User: Which surface of 7,8-dihydroneopterin aldolase does this 88-residue minibinder cover?

Target sequence: MQDKVFIRQLQVNTIIGVFDFEKQAKQPLFFDVDMLTDFAKAAQSDNVDDVVDYAKVSARIIAHCEATQVELLETLAEQLATIILSEFAVSQVILRISKPQAVLEAQTVGIEIMRKKQS

Starting binder: GASEEEREREREAYRLQQMFKERMRELLFMLKAIEAAGGADPEAYEAAEELYNEIEAAFREQVKKYPDYLIYYQHFLDALRDMLDELQ

Backbone model:
Amino acid sequence: MQDKVFIRQLQVNTIIGVFDFEKQAKQPLFFDVDMLTDFAKAAQSDNVDDVVDYAKVSARIIAHCEATQVELLETLAEQLATIILSEFAVSQVILRISKPQAVLEAQTVGIEIMRKKQS
Amino acid sequence: GASEEEREREREAYRLQQMFKERMRELLFMLKAIEAAGGADPEAYEAAEELYNEIEAAFREQVKKYPDYLIYYQHFLDALRDMLDELQ
């Protein structure tokens, strides 16, 4: 198991989906994010500039969802993974997006992707 | 950012979304049980229709206050009405 900074159940209310009824109202999405990063430098320096700031990542996810409207969770996840890997010191991200209102029979449905920073 | 008033509105809208999903899910499972039993139980059908009417009335009231969150659930109500009509 690698060191990680994580976010659990970040709620963002946004319009997403392919169907017309989905485009007429916001629905809650929940984000679980694991950001693999090296803690050694921050542990030595005790410097906030050497850590991945989960509050800033959270704000960035919210801002992206507010600025962008896509139909597929897969598209949103790919966009967010790219943003996290490019704008933060993260070597690998695991991102789950849950859509709990979409299927009455299910507690929730969603997707999970894993992406690595290309060197 | 969002004012405290906007945050309170969003929290209430979310509580309503959770409530409507749970009540609609309950009705869906009642209807599936009636269908699995061959549709021959008029007391079960009456209970399901009564629950539908309660959900629909609550939805009509709340969607006026939170249309930007709740109009989403109209499609579930329509589907549940169709199921009731098919089992009648």

Expert: It covers a patch of strands and a short helix, including target Asn13, Phe21 and Pro28, and the loop from Pro100 to Gln107. The binder meets it with helices 1 and 3 and the loop before helix 3. All structures and binding outcomes here come from computation, not measurement.

User: Binder Glu10 grazes target Asn13, Leu28 packs against target Leu104 and Glu105, and Phe29 against Glu105. How does Glu10Arg/Leu28Phe/Phe29Glu fare?

Expert: Far worse, in the prediction, with no reliable placement on the target. Glu29 might repel target Glu105, but any of the three mutations could contribute.

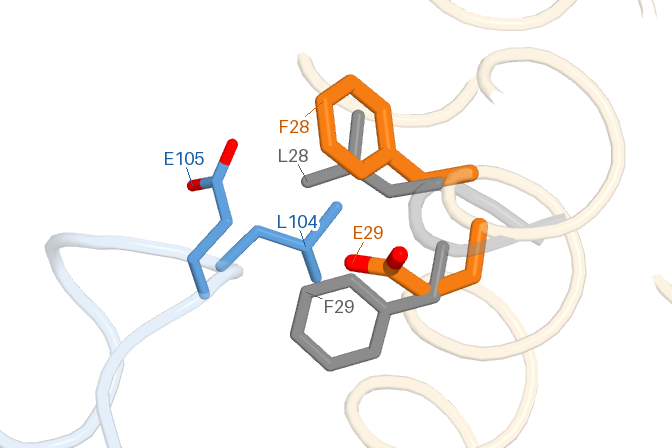
Leu28Phe and Phe29Glu by target Leu104 and Glu105, with old side chains gray, new ones orange and target residues blue. Here and below, any dashes link polar atoms that lie close in one sampled model; the text goes by what most predictions agree on, which may be fewer bonds.

User: Binder Ile71 touches target Gln24, while Phe76, like Leu28, rests on target Leu104. Does Leu28Tyr/Ile71Tyr/Phe76Glu tighten or loosen binding?

Expert: Predicted binding loosens sharply, and no dependable complex emerges. Crowding or a charge beside the hydrophobic leucine could be responsible.

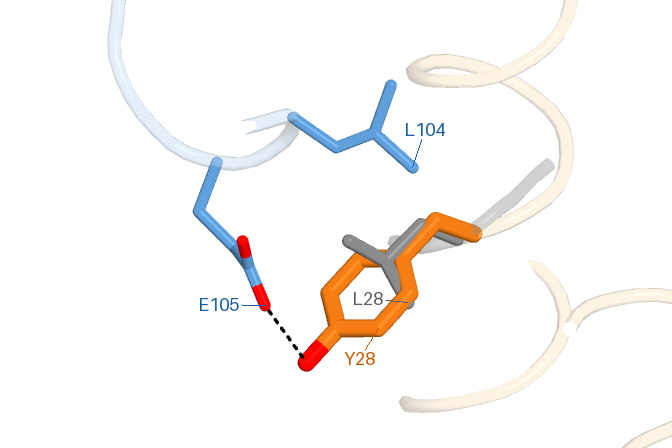
Leu28Tyr by target Leu104 and Glu105.

User: Is Phe76Tyr alone, at that Leu104 contact, worth keeping?

Expert: Not especially; computed binding barely changes, so the parent sequence stays. Tyr76 keeps the packing and hydrogen-bonds to the backbone of target Gln101 and Ala102, perhaps only repaying the cost of taking its hydroxyl out of water.

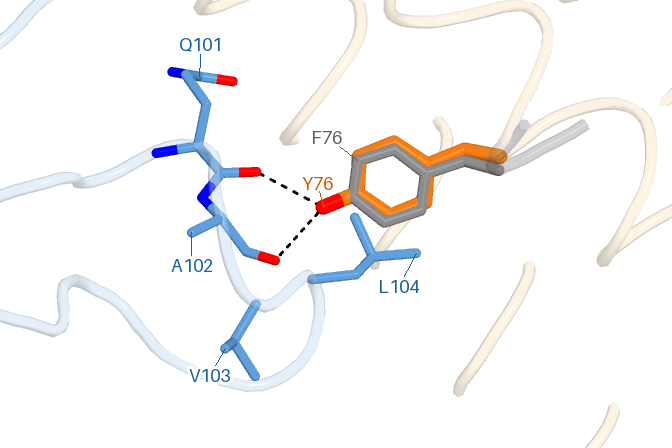
Phe76Tyr by target Gln101, Ala102, Val103 and Leu104.

User: Binder Arg25 lies against target Leu104 and hydrogen-bonds to the Glu105 backbone. Is the complex more or less stable with Arg25Phe?

Expert: Much less stable, as modelled, with no convincing binding position. Arginine offers both a hydrocarbon stem and a hydrogen-bonding tip, and a rigid ring probably cannot replace that combination.

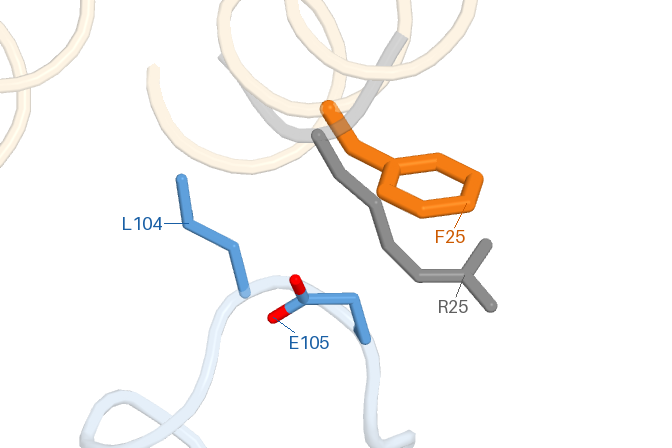
Arg25Phe by target Leu104 and Glu105.

User: Binder Tyr72 touches target Phe21, Glu22, Gln27 and Gln101. Does Tyr72Ile weaken or strengthen the grip?

Expert: Neither; the predicted grip is essentially unchanged, and the mutation is not kept. Ile72 touches target Phe21 and Ala25, while binder Phe29 loses its contact with Glu105. Hydrophobic contact with Phe21 may suffice here.

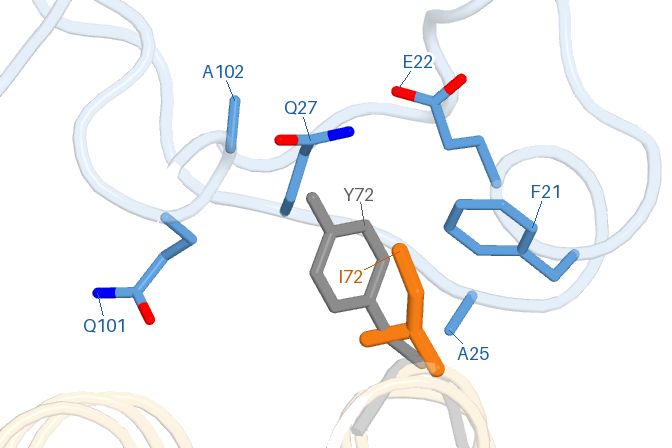
Tyr72Ile by target Phe21, Glu22, Ala25, Gln27, Gln101 and Ala102.

User: Binder Lys32 forms a salt bridge with target Glu105, and Tyr69, in the loop, packs against target Asn13 and Lys26. How does Lys32Arg/Tyr69Trp compare with the parent sequence?

Expert: It is predicted to fare worse. Arg32 keeps the bridge and binder Ile71 gains target Ala25, but Trp69 loses Lys26. The larger ring may fit poorly, though it is not tested alone.

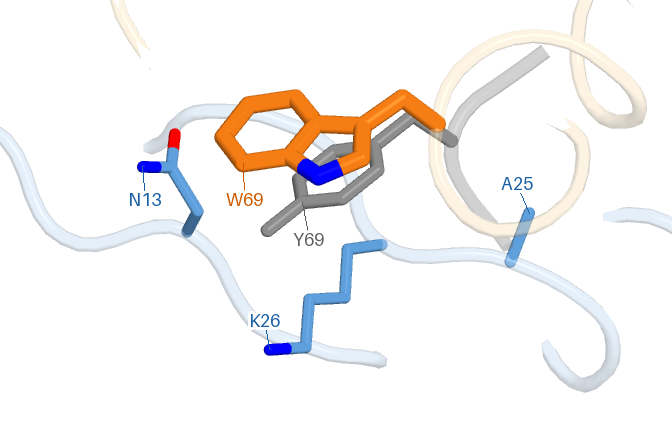
Tyr69Trp by target Asn13, Ala25 and Lys26.

User: Binder Ala2 has no steady target contact, and Tyr73 in helix 3 hydrogen-bonds to target Gln101. Is binding tighter or looser with Ala2Arg/Tyr73Phe?

Expert: Tighter, by the look of the prediction, and this becomes the parent sequence. Phe73 packs against Gln101, which also gains contact with binder Gln17 and loses it with Lys21. Arg2 makes no lasting contact. Packing may suit position 73 better than a hydrogen bond, but the two mutations share the credit.

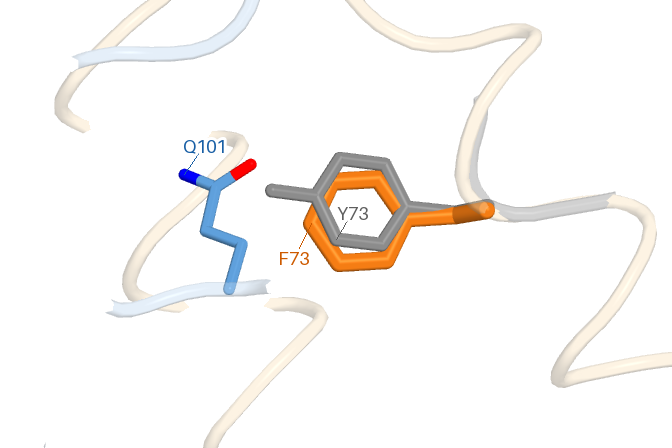
Tyr73Phe by target Gln101.

User: Is Leu28Phe alone worth adopting, where the leucine meets target Leu104 and Glu105?

Expert: No, predicted binding declines. Phe28 touches both residues, but binder Lys32 loses its salt bridge to Glu105. The extra bulk plausibly pushes that pair apart.

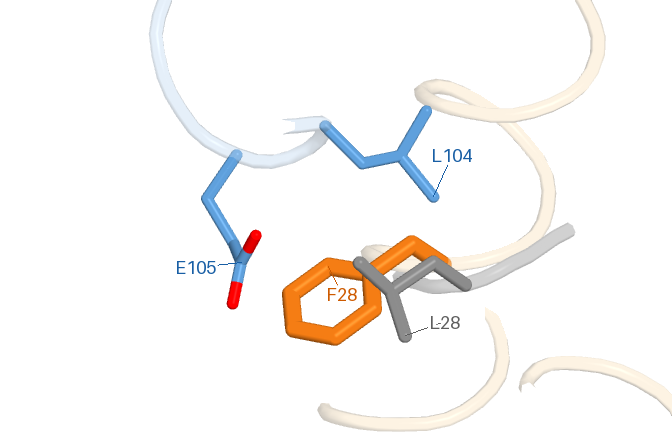
Leu28Phe by target Leu104 and Glu105.

User: Binder Met24 and Phe76 both press on target Leu104. What does Met24Val/Phe76Leu do to the stability of the complex?

Expert: Computed stability drops greatly, leaving no trustworthy arrangement to inspect. Both replacements are smaller and may leave a gap around Leu104; valine also suits helices less well.

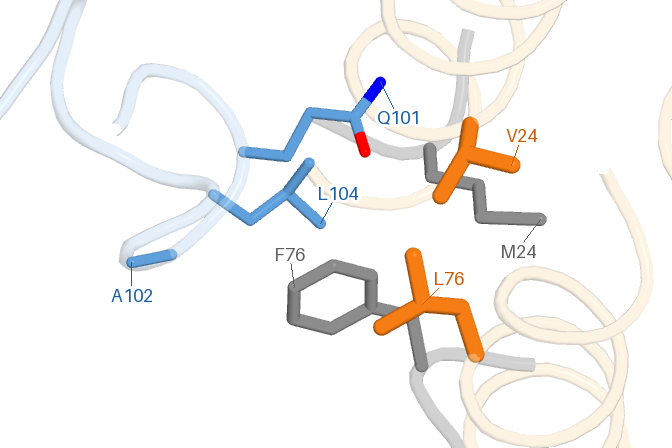
Met24Val and Phe76Leu by target Gln101, Ala102 and Leu104.

User: Binder Gln17 hydrogen-bonds to the target Lys26 backbone and touches Gln101, while His75 rests on target Phe21. Does Gln17Asn/His75Tyr strengthen or weaken the grip?

Expert: It weakens the modelled grip. Tyr75 keeps Phe21, but the shorter Asn17 bonds to Gln101 instead of Lys26, and binder Lys21 loses its bond to the target Gln107 backbone. Those lost backbone bonds may matter, though neither mutation is isolated.

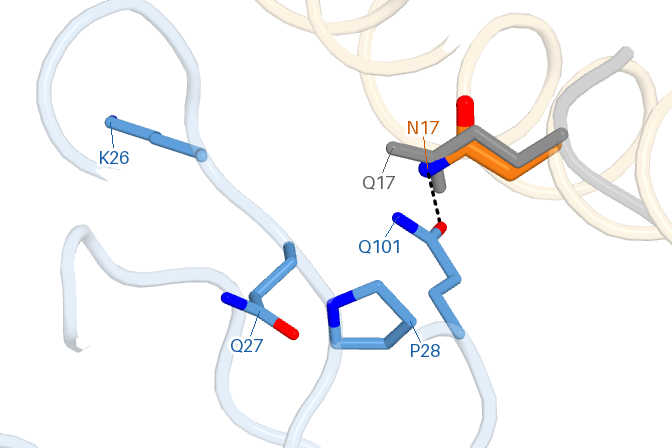
Gln17Asn by target Lys26, Gln27, Pro28 and Gln101.

User: How does Lys32Gln/Phe76Lys fare, changing the binder's salt bridge to target Glu105 and its ring on Leu104?

Expert: Worse, according to the prediction. Gln32 hydrogen-bonds to Glu105, while Lys76 touches Leu104 and bonds to the backbone of target Gln101 and Ala102. These bonds may not make up for a lost charge pair and aromatic ring.

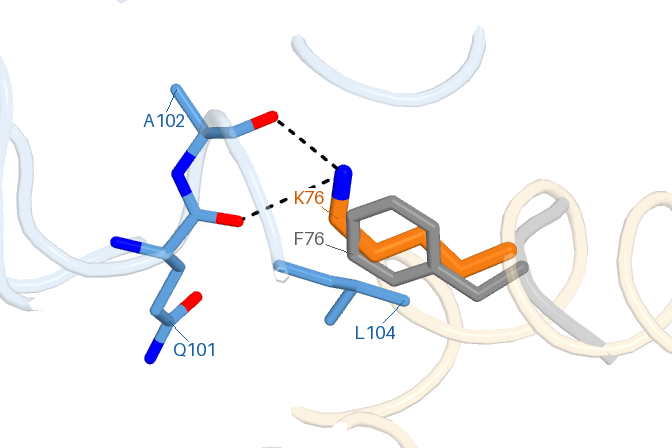
Phe76Lys by target Gln101, Ala102 and Leu104.

User: Binder Tyr14 lies across target Gln11, Pro28 and Phe30, and Gln17 meets Lys26 and Gln101. Does Tyr14Leu/Gln17Met tighten or loosen binding?

Expert: Seemingly neither, as computed, so the parent sequence stands. Leu14 touches target Asn13 and Pro28, and Met17 touches Gln27, Pro28 and Gln101. Binder Glu10 and Tyr72 gain hydrogen bonds to target Asn13 and Gln27, respectively. Gains and losses may cancel.

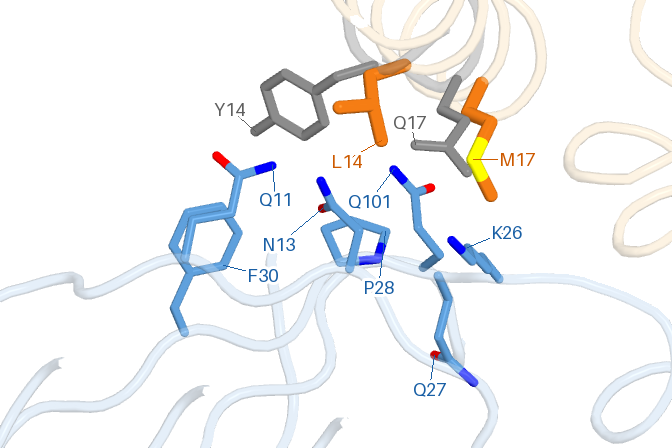
Tyr14Leu and Gln17Met by target Gln11, Asn13, Lys26, Gln27, Pro28, Phe30 and Gln101.

User: Is Gln17Met by itself worth keeping in place of those Lys26 and Gln101 contacts?

Expert: Not especially; predicted binding hardly moves. Met17 packs against target Pro28, and binder Tyr72 bonds to target Gln27, apparently offsetting the lost backbone bond.

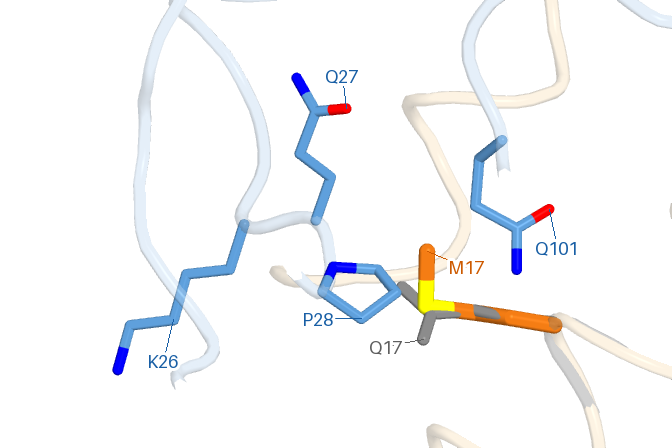
Gln17Met by target Lys26, Gln27, Pro28 and Gln101.

User: Binder Glu10 only brushes target Asn13, and Phe73 leans on target Gln101. Is the complex more or less stable with Glu10Arg/Phe73Ile?

Expert: It is predicted to be less stable. Neither new residue holds a steady target contact, and binder Tyr72 loses target Phe21 and Glu22. The ring at 73 may help seat its neighbor, although Arg10 could also contribute.

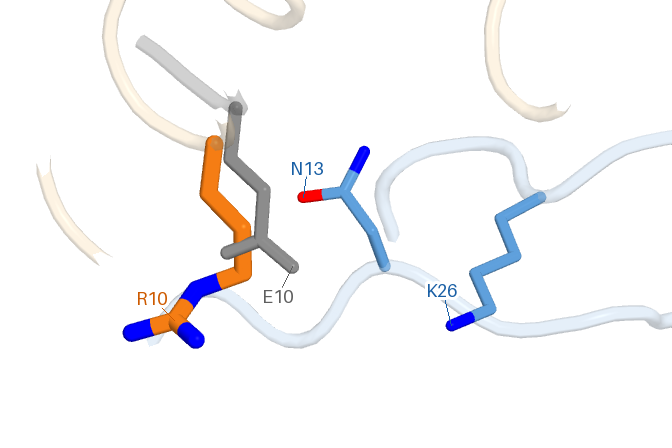
Glu10Arg by target Asn13 and Lys26.

User: Binder Arg23 and Glu35, in helix 1, make no lasting target contact, and Phe76 packs against target Leu104. Does Arg23Ala/Glu35Lys/Phe76Tyr weaken or strengthen the grip?

Expert: It strengthens the predicted grip and becomes the parent sequence. Tyr76 keeps its packing and bonds to the backbone of target Gln101, Ala102 and now Leu104. Ala23 and Lys35 make no steady contact. Phe76Tyr alone was neutral earlier, so the gain may depend on these or the previously adopted mutations.

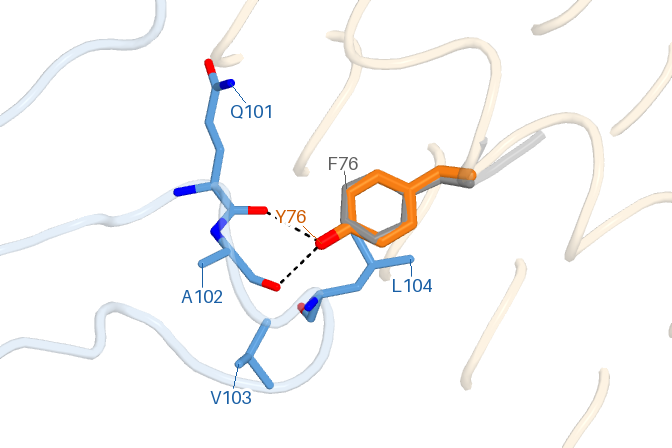
Phe76Tyr by target Gln101, Ala102, Val103 and Leu104.

User: Binder Gln17 now hydrogen-bonds to target Gln101 and the Lys26 backbone. How does Gln17Met fare in this parent sequence?

Expert: It is predicted to fare better and is carried forward. Met17 again packs against target Pro28, while binder Glu10 now packs against and hydrogen-bonds to target Asn13. The same mutation was neutral before, so its value seems to depend on the surrounding sequence, perhaps through how helix 1 settles.

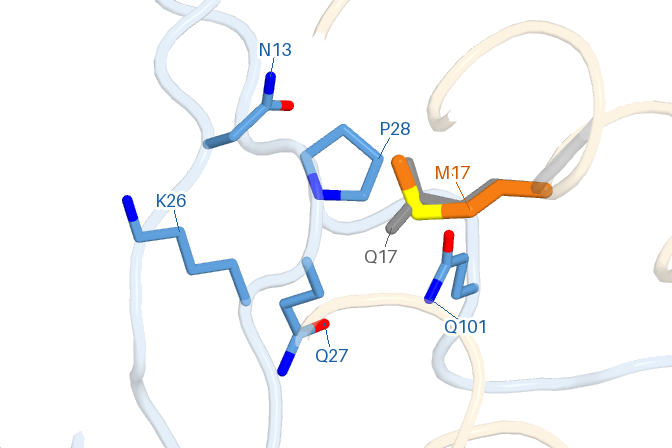
Gln17Met by target Asn13, Lys26, Gln27, Pro28 and Gln101.

User: Binder Tyr14 covers target Gln11, Pro28 and Phe30, and Tyr69 touches Asn13 and Lys26. Is binding tightened or loosened by Tyr14Gln/Tyr69Arg?

Expert: Greatly loosened, in the prediction. Gln14 only hydrogen-bonds to Gln11, while Arg69 keeps both contacts and adds a bond to Asn13. Binder Glu10 loses its packing on Asn13, and Tyr76 its bond to Leu104. Uncovering the hydrophobic Pro28 and Phe30 may be costly, as may placing a positive charge beside Lys26.

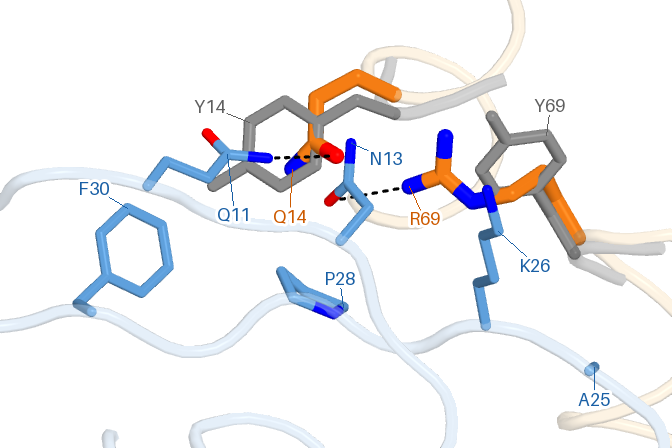
Tyr14Gln and Tyr69Arg by target Gln11, Asn13, Ala25, Lys26, Pro28 and Phe30.

User: Which design is best overall?

Expert: The one carrying Ala2Arg/Gln17Met/Arg23Ala/Glu35Lys/Tyr73Phe/Phe76Tyr. It is predicted to bind far better than the start, with a confidently modelled interface.

Final binder: GRSEEEREREREAYRLMQMFKEAMRELLFMLKAIKAAGGADPEAYEAAEELYNEIEAAFREQVKKYPDYLIYFQHYLDALRDMLDELQ

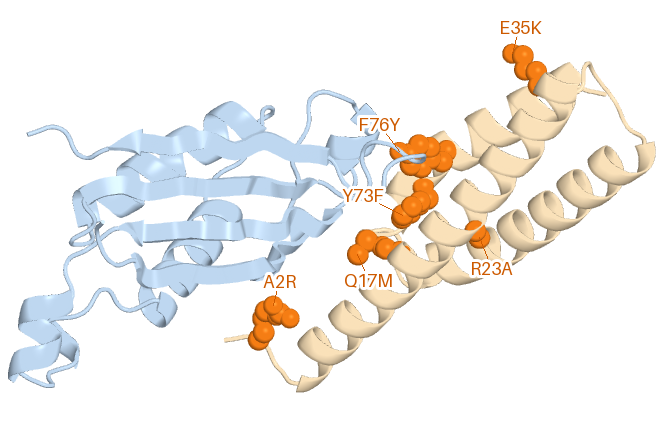
The final complex, with the target pale blue, the binder pale orange and side chains that differ from the start as orange spheres.

User: What does this target want from a binder?

Expert: The predictions favor a close-fitting hydrophobic wrap around target Leu104, made by binder Met24, Leu28, Tyr76 and the stems of Lys21 and Arg25. Polar ends secure the same loop: Lys21, Arg25 and Tyr76 bond to its backbone, and Lys32 pairs with target Glu105, beside binder Phe29.

Elsewhere they favor nonpolar cover for target Pro28 from binder Tyr14 and Met17, Phe73 against target Gln101, and Tyr69 across target Asn13 and Lys26. Binder Glu10 bonds to Asn13, and Asp68 to the Lys26 backbone. Position 72 accepts tyrosine or isoleucine against target Phe21.

They disfavor phenylalanine at binder positions 25 and 28. On the less certain evidence of combined mutations, they also disfavor shrinking 24 and 76 together, placing a charge at 76, and making 14 and 69 polar. Extra hydrogen bonds do not guarantee better predicted binding, and a neutral mutation can deserve another try once the parent sequence changes.